# A nanobody against a phage Holliday junction resolvase, mutation by mutation

The surface we will be looking at belongs to a Holliday junction resolvase from an unclassified Caudoviricetes phage. It is a patchwork of loops, strands and helices, where aromatic rings, a proline and a leucine lie among charged side chains. The binder covering it was a nanobody of 120 residues. All structures and outcomes here were computed rather than measured, so even the most convincing effect on binding remains a prediction.

The target sequence, possibly one domain of the protein: MSTRSKSDEQEQYVANYLDGEVTPNSGAGHTKKGDVLVDKFYLVECKTKMQPTTQFTIKKEWLTKLQGQSLAMHRPYTALVFDFGKVGEEYAVIPLQDLKDYIEKLKGEL

The starting nanobody: QVKLQQSGGGLVQPGGSLRLSCAASESVPSNTLMGWYRQAPGNQRELVATIFGETKTQYADSVKGRFTISRDNAKNTVYLQMNNLEPGDTAVYYCNLIVYHLDADDDEYWGQGTQVTVSS

Structure prediction before any mutation:
Amino acid sequence: MSTRSKSDEQEQYVANYLDGEVTPNSGAGHTKKGDVLVDKFYLVECKTKMQPTTQFTIKKEWLTKLQGQSLAMHRPYTALVFDFGKVGEEYAVIPLQDLKDYIEKLKGEL
Amino acid sequence: QVKLQQSGGGLVQPGGSLRLSCAASESVPSNTLMGWYRQAPGNQRELVATIFGETKTQYADSVKGRFTISRDNAKNTVYLQMNNLEPGDTAVYYCNLIVYHLDADDDEYWGQGTQVTVSS
Repeated sequence: MSTRSKSDEQEQYVANYLDGEVTPNSGAGHTKKGDVLVDKFYLVECKTKMQPTTQFTIKKEWLTKLQGQSLAMHRPYTALVFDFGKVGEEYAVIPLQDLKDYIEKLKGEL
Repeated sequence: QVKLQQSGGGLVQPGGSLRLSCAASESVPSNTLMGWYRQAPGNQRELVATIFGETKTQYADSVKGRFTISRDNAKNTVYLQMNNLEPGDTAVYYCNLIVYHLDADDDEYWGQGTQVTVSS
């Protein structure tokens, strides 16, 4: 199946899972696309593989680009969501600061 | 209608420091995005730093480690502490406030700008 079709499937799955929506035509490359918006605060970048794999390499440039997009779109939170080629088995990469904040919030709820 | 009152800025030698302030005319919700942008002559306005709520900060790569954004919600004020200033930091600095609305368009406010000049 095509790379675009697989990416679209994953993005829609992630959008549904997070109660967000796939980003409409945004930024340069009007007809391209890609990311998921969740409420007013999150910008999510999605990555998948065409075939099942046992490893996934995270490029630093993806994280720096996502931060730049986040700032330009006035979305203070970001996540890189990826899987190993099976849509529905995703993991999220987030800034360590955010994980710390979430841990502190959980402690306050106990 | 929120108004943003900027203060600070001026002329400083390379390696020096300045602190910019931007006060909102009314109380703003804690879940807002405040930030600083800058524009040098002949360039487009570029983002410098943002703060969401009290602690969620982001910085442009060119200022990381030298600039610090902070916020005093009791005074409805955002600050930009600028250390180790370089001639490339010369620009008009603008503060920005985004007030989010879940079921409506967000409100966006801009300050009038403050000149920062880094020169021998």

Numbering runs sequentially along each chain and follows no antibody scheme. At the start, the nanobody's CDR2 lay across the target's F41, P76 and Y77, with its K56 forming a salt bridge to the target's D98. CDR3 ran past the target's K40 and H74. From CDR1, L33 also met H74, while framework residue L47 rested on the target's L71.

A script chose the mutations, all of them in the nanobody. Each variant was compared with its parent, the best design up to that point.

## F52Y

We begin with F52Y, which was a much poorer predicted binder than the starting design. F52, in CDR2, had nestled against the target's F41, P76 and Y77. With tyrosine there, the nanobody could no longer be placed reliably on the target. The only difference is a hydroxyl, so perhaps this largely nonpolar site offered it neither room nor a hydrogen-bonding partner.

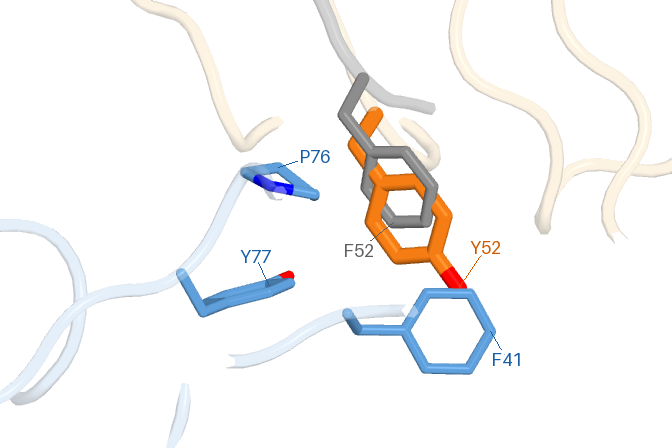
F52Y beside the target's F41, P76 and Y77, with the old side chain in gray, the new one in orange and target residues in blue. In every panel, a dashed line is a polar contact in that particular model; only those that persist from model to model count as bonds in the text.

## F52I/Q58E

The pair F52I/Q58E also gave a far poorer predicted binder. Isoleucine replaced the flat ring with a shorter, branched chain. Glutamate replaced a CDR2 glutamine that had touched the target's L71 and hydrogen-bonded to the backbone of P76, a carbonyl to which a charged glutamate cannot donate. No dependable complex emerged, and either mutation could have been responsible.

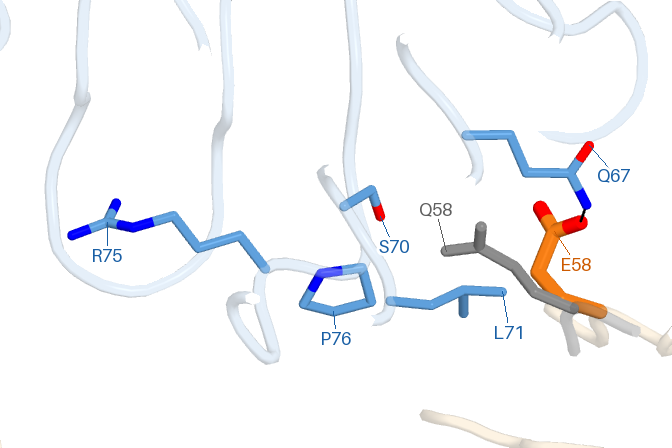
Q58E with the target's Q67, S70, L71, R75 and P76.

## L102Y

With L102Y, the nanobody became a better predicted binder. This CDR3 leucine had only grazed the target's K40. Tyrosine lay against both D39 and K40 and formed a hydrogen bond to D39. That chemistry seems well suited to a charged loop, since a ring can rest along the hydrocarbon stem of a lysine while a hydroxyl reaches an aspartate. L102Y was carried forward in the new parent.

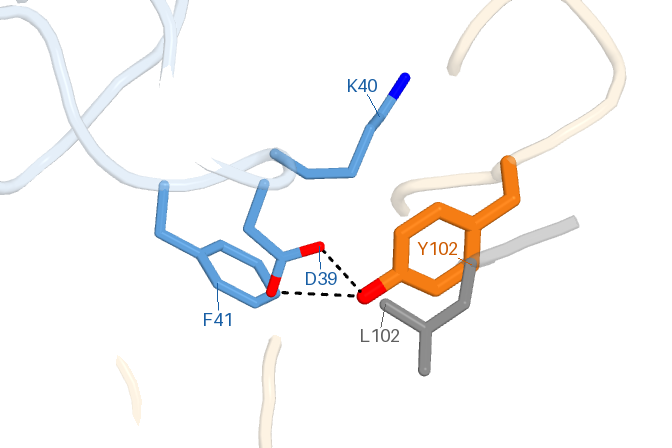
L102Y next to the target's D39, K40 and F41.

## Y102L/A104E

Next came Y102L/A104E, a poorer predicted binder than that parent. Back at position 102, leucine merely brushed the target's D39, and the hydrogen bond was gone. Position 104, also in CDR3, skimmed the target's K40 whether it held alanine or glutamate. The nanobody's D106 gained some packing against K40, evidently too little to compensate.

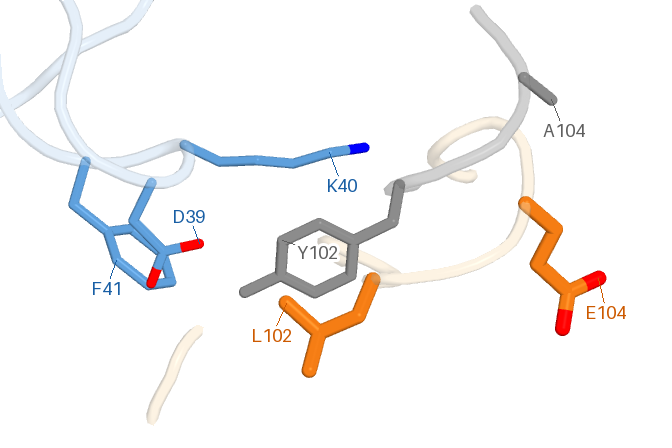
Y102L/A104E near the target's D39, K40 and F41.

## A104E

On its own, A104E was neither a better nor a poorer predicted binder. You might expect glutamate to pair with the target's K40, but it stayed as peripheral as the alanine had been. Elsewhere, the nanobody's K56 slipped off the target's P76 at no apparent cost. This points to the loss of Y102 as the trouble in the previous variant. The parent kept A104.

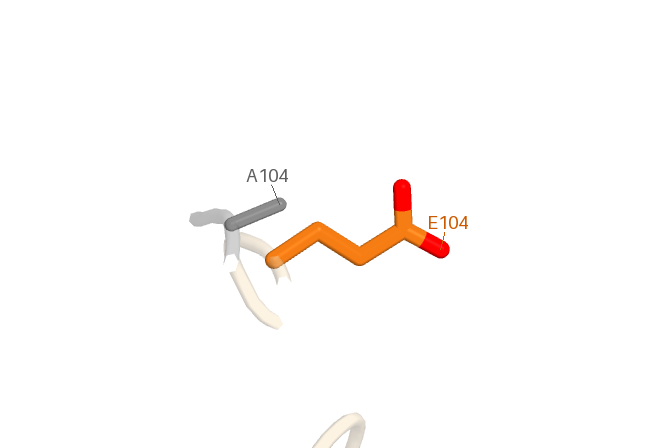
A104E, with no target residue close enough to be drawn.

## F52W

F52W produced a much poorer predicted binder. The phenylalanine's contacts with the target's F41, P76 and Y77 gave way to an uncertain placement of the whole nanobody. Tryptophan is aromatic too, but its double ring is larger and carries a polar NH. Taken with tyrosine, it suggests a site with little space to spare.

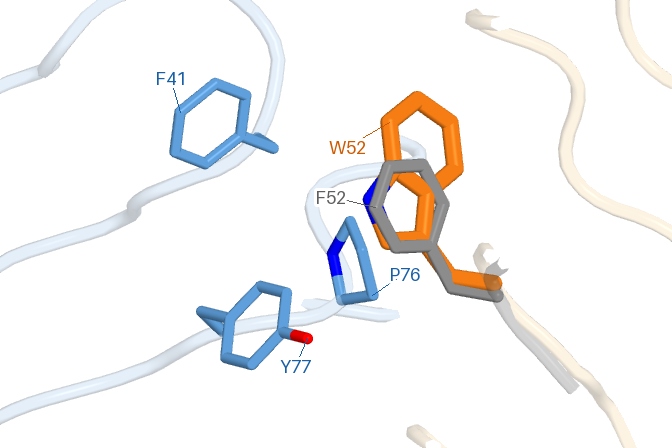
F52W against the target's F41, P76 and Y77.

## F52R/D106G

Combining F52R with D106G left a far poorer predicted binder, with no trustworthy arrangement on the target. Arginine brought a charge to the position facing the target's F41, P76 and Y77. Glycine removed the CDR3 aspartate that had formed a salt bridge with the target's K40. Both are plausible liabilities, and this variant could not separate them.

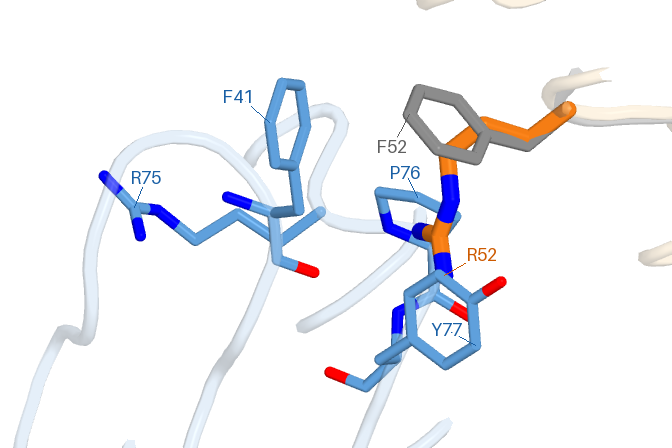
F52R, with the variant laid onto the earlier design's pose, beside the target's F41, R75, P76 and Y77.

## Y100A

Trimming a CDR3 tyrosine in Y100A made the nanobody a poorer predicted binder. Y100 had spanned the target's K40, F41 and H74 and hydrogen-bonded to the H74 backbone. Alanine managed only a glancing contact with K40.

Notice how the effect spread. The nanobody's H101 lost its backbone hydrogen bond to K40, D106 lost its salt bridge, and Q58 lost a hydrogen bond it made in this parent to the target's Q67. The tyrosine probably helped seat its neighbours as well as itself.

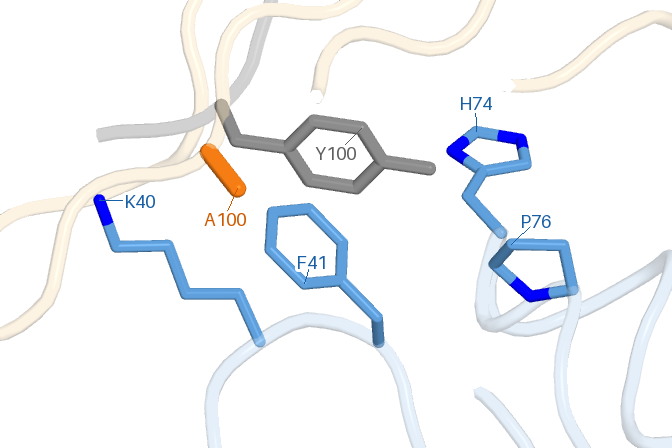
Y100A among the target's K40, F41, H74 and P76.

## F52M

F52M was a poorer predicted binder, though by less than the earlier variants at this position. Methionine still reached the target's F41, P76 and Y77. The nanobody even added contacts, with L33 meeting the target's P76 and T55 hydrogen-bonding to its D101, so the contacts alone do not explain the decline. A flexible nonpolar chain may fit the site while matching it less closely than a rigid phenyl ring.

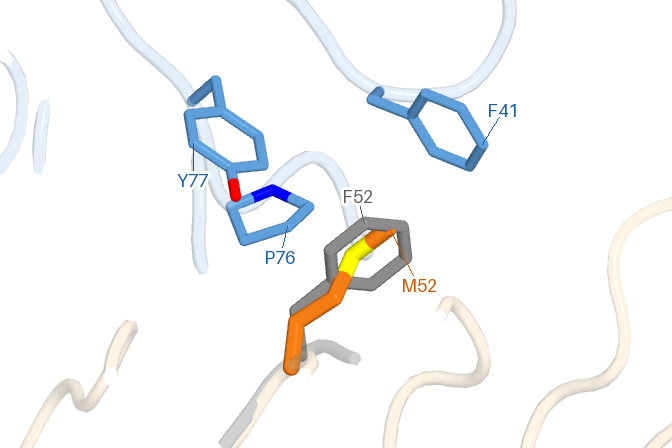
F52M with the target's F41, P76 and Y77.

## D106E

Lengthening the acid with D106E gave about as good a predicted binder as the parent. The salt bridge to the target's K40 was exchanged for a hydrogen bond to its H74. The nanobody's Q58 gained packing against Q67, and A104 gained a backbone hydrogen bond to K40. Meanwhile K56 left P76, Y100 left K40, and Y102 lost its hydrogen bond to D39. These shifts apparently balanced out, and the parent retained D106.

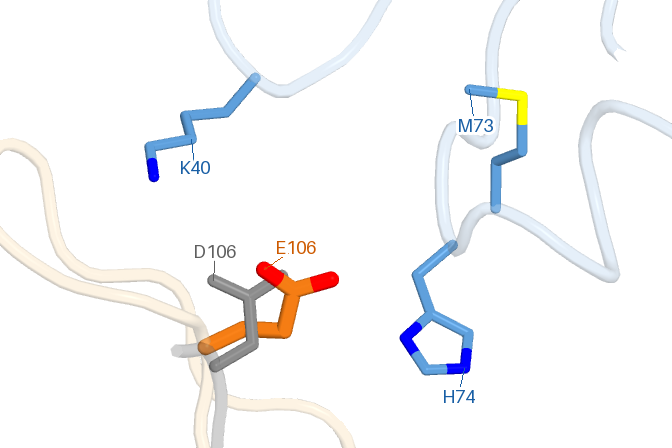
D106E near the target's K40, M73 and H74.

## D106G

D106G by itself was a much poorer predicted binder. The salt bridge to the target's K40 went with the side chain, and no reliable complex was found. Yet glutamate had given up that bridge harmlessly, so its loss is unlikely to be the whole story. Glycine may also have left CDR3 too flexible. This mutation was enough to account for the F52R/D106G result, leaving arginine's own effect unknown.

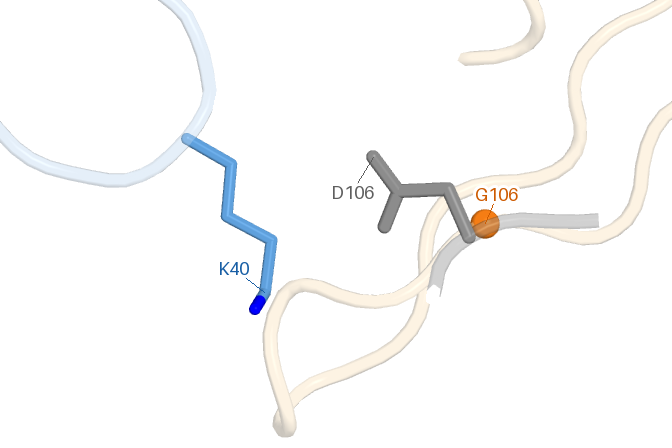
D106G and the target's K40.

## T55I/Y102V

The variant T55I/Y102V came out a poorer predicted binder. In CDR2, T55 had been at the fringe of the target's Q97 and D101, and isoleucine settled against D101. In CDR3, valine kept none of the tyrosine's contacts with D39 and K40. The nanobody's Q58 also switched its hydrogen bond from the target's Q67 to S70. Losing Y102 is the likely cause, given the leucine result, although T55I was not tested alone.

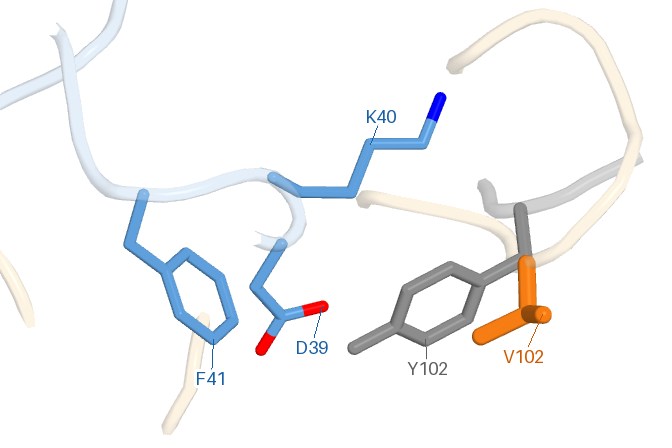
Y102V beside the target's D39, K40 and F41.

## I98T

A far poorer predicted binder resulted from I98T. This CDR3 isoleucine had leaned on the target's H74, and with threonine the nanobody's position became uncertain. Threonine keeps the branched shape but is smaller and polar. The histidine ring may need a larger nonpolar surface to rest against, or the isoleucine may have helped support CDR3.

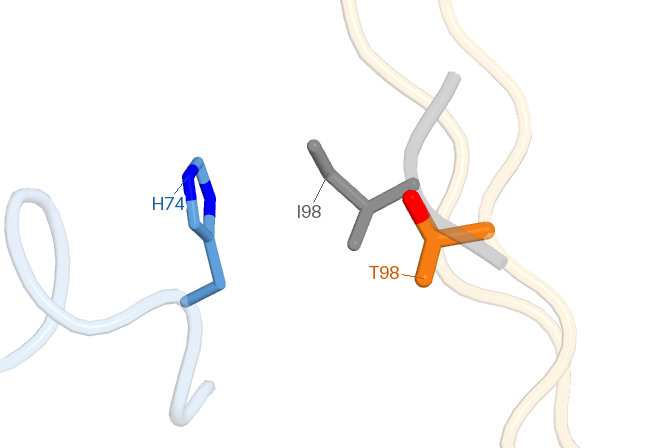
I98T facing the target's H74.

## Q58F

Q58F made a better predicted binder. Glutamine had hydrogen-bonded to the target's Q67 and to the backbone of P76. Phenylalanine gave up both bonds and lay against Q67 and L71 on the target's helix, while the nanobody's neighbouring T57 gained a backbone hydrogen bond to the target's Q97. Exposed hydrogen bonds compete with water, so covering nonpolar surface was plausibly worth more here. The new parent carried Q58F along with L102Y.

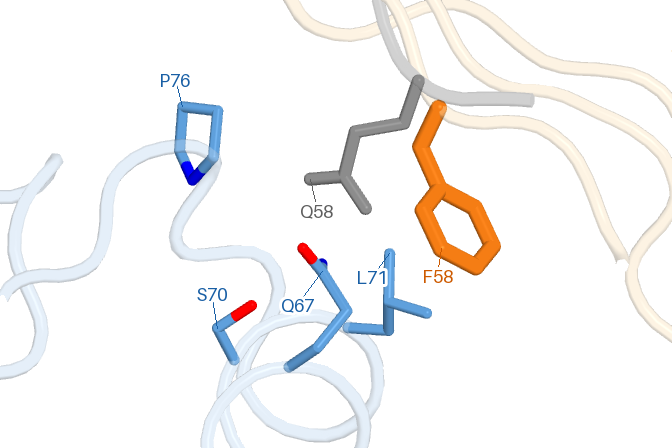
Q58F with the target's Q67, S70, L71 and P76.

## T32S/I98Y

Adding T32S/I98Y yielded a better predicted binder than the Q58F parent. Position 32, in CDR1, had no persistent contact with the target as threonine or as serine. Tyrosine at 98 met the target's H74, just as isoleucine had. A broad ring could cover the histidine more fully, which would fit the threonine result, but the contacts were unchanged and neither mutation was tested alone. Both passed into the parent.

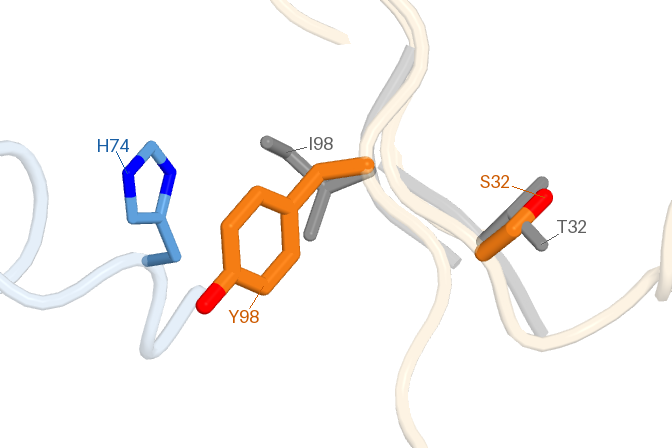
T32S/I98Y, shown with the target's H74.

## F58I

As a predicted binder, F58I was roughly level with its parent. Isoleucine covered the same target residues, Q67 and L71, that phenylalanine had. It therefore seems that this helix called for nonpolar bulk, with no particular need for a ring. F58 stayed in place.

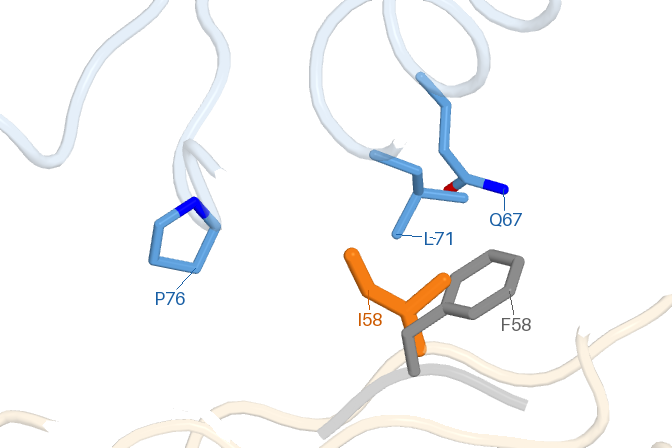
F58I against the target's Q67, L71 and P76.

## E108L

E108L gave a comparable predicted binder. The CDR3 glutamate had only fleetingly met the target's H74, and leucine made no lasting contact. A nonpolar side chain presumably gains little where it has nothing to cover. The parent was unchanged.

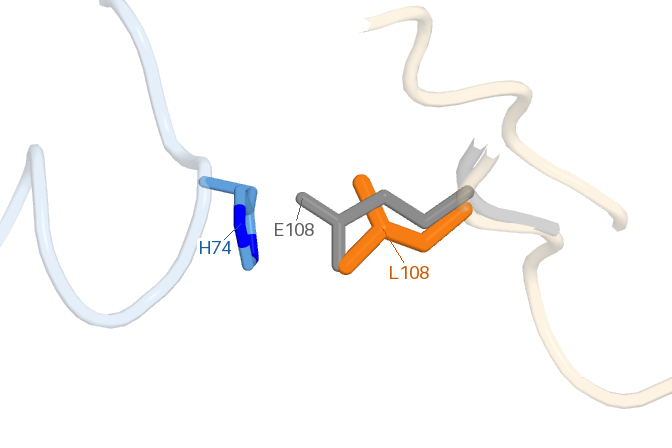
E108L near the target's H74.

## Y102E/D106R

With Y102E/D106R, the nanobody was a poorer predicted binder. Y102 had engaged the target's D39 and K40, D106 had paired with K40, and neither replacement stayed in contact with the target. Glutamate near D39 and arginine near K40 could each face a like charge, though their separate effects are unknown. The complex could still be modelled without the salt bridge, again suggesting that glycine at 106 had done additional harm.

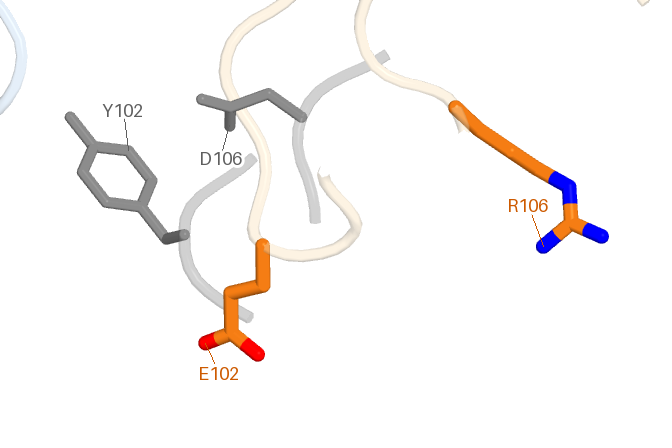
Y102E/D106R, with the old binder laid onto the new pose and no target residue close enough to be drawn.

## The design that emerged

The best design carried T32S/Q58F/I98Y/L102Y. It was a far better predicted binder than the starting nanobody, and its interface was modelled with confidence.

Its sequence: QVKLQQSGGGLVQPGGSLRLSCAASESVPSNSLMGWYRQAPGNQRELVATIFGETKTFYADSVKGRFTISRDNAKNTVYLQMNNLEPGDTAVYYCNLYVYHYDADDDEYWGQGTQVTVSS

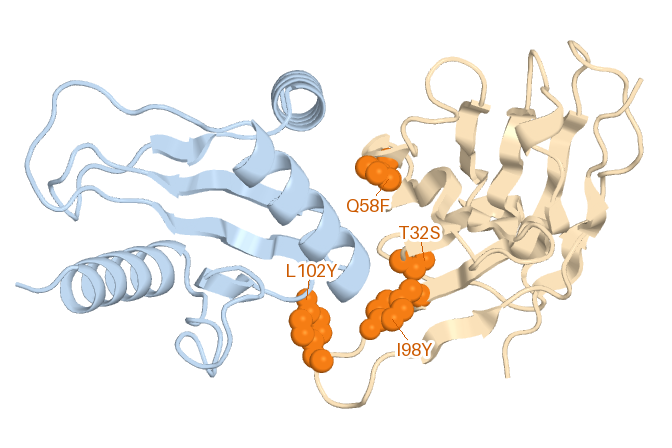
The whole final complex, with the target in pale blue, the nanobody in pale orange and the side chains that differ from the start as orange spheres.

## What this target asks of a binder

So what should you take away? At the target's F41, P76 and Y77, the predictions favored phenylalanine at nanobody position 52. Methionine was a step down, and tyrosine and tryptophan were far worse. Over the target's Q67 and L71, they favored a sizeable nonpolar residue at 58, either phenylalanine or isoleucine. Nearby, the nanobody's L47 on L71, K56 on D98 and T57 on Q97 completed the modelled interface, though none was varied.

Along the target's loops, the predictions favored tyrosines in CDR3, with Y100 spanning K40, F41 and H74, and Y102 reaching D39 and K40. Position 98 suited a substantial side chain against H74, isoleucine or, in company with T32S, tyrosine. Position 106 accepted either acid.

The changes to avoid, on these predictions, were enlarging F52, shrinking Y100 or Y102, and placing threonine at 98 or glycine at 106. The mutations at peripheral positions 104 and 108 made little difference.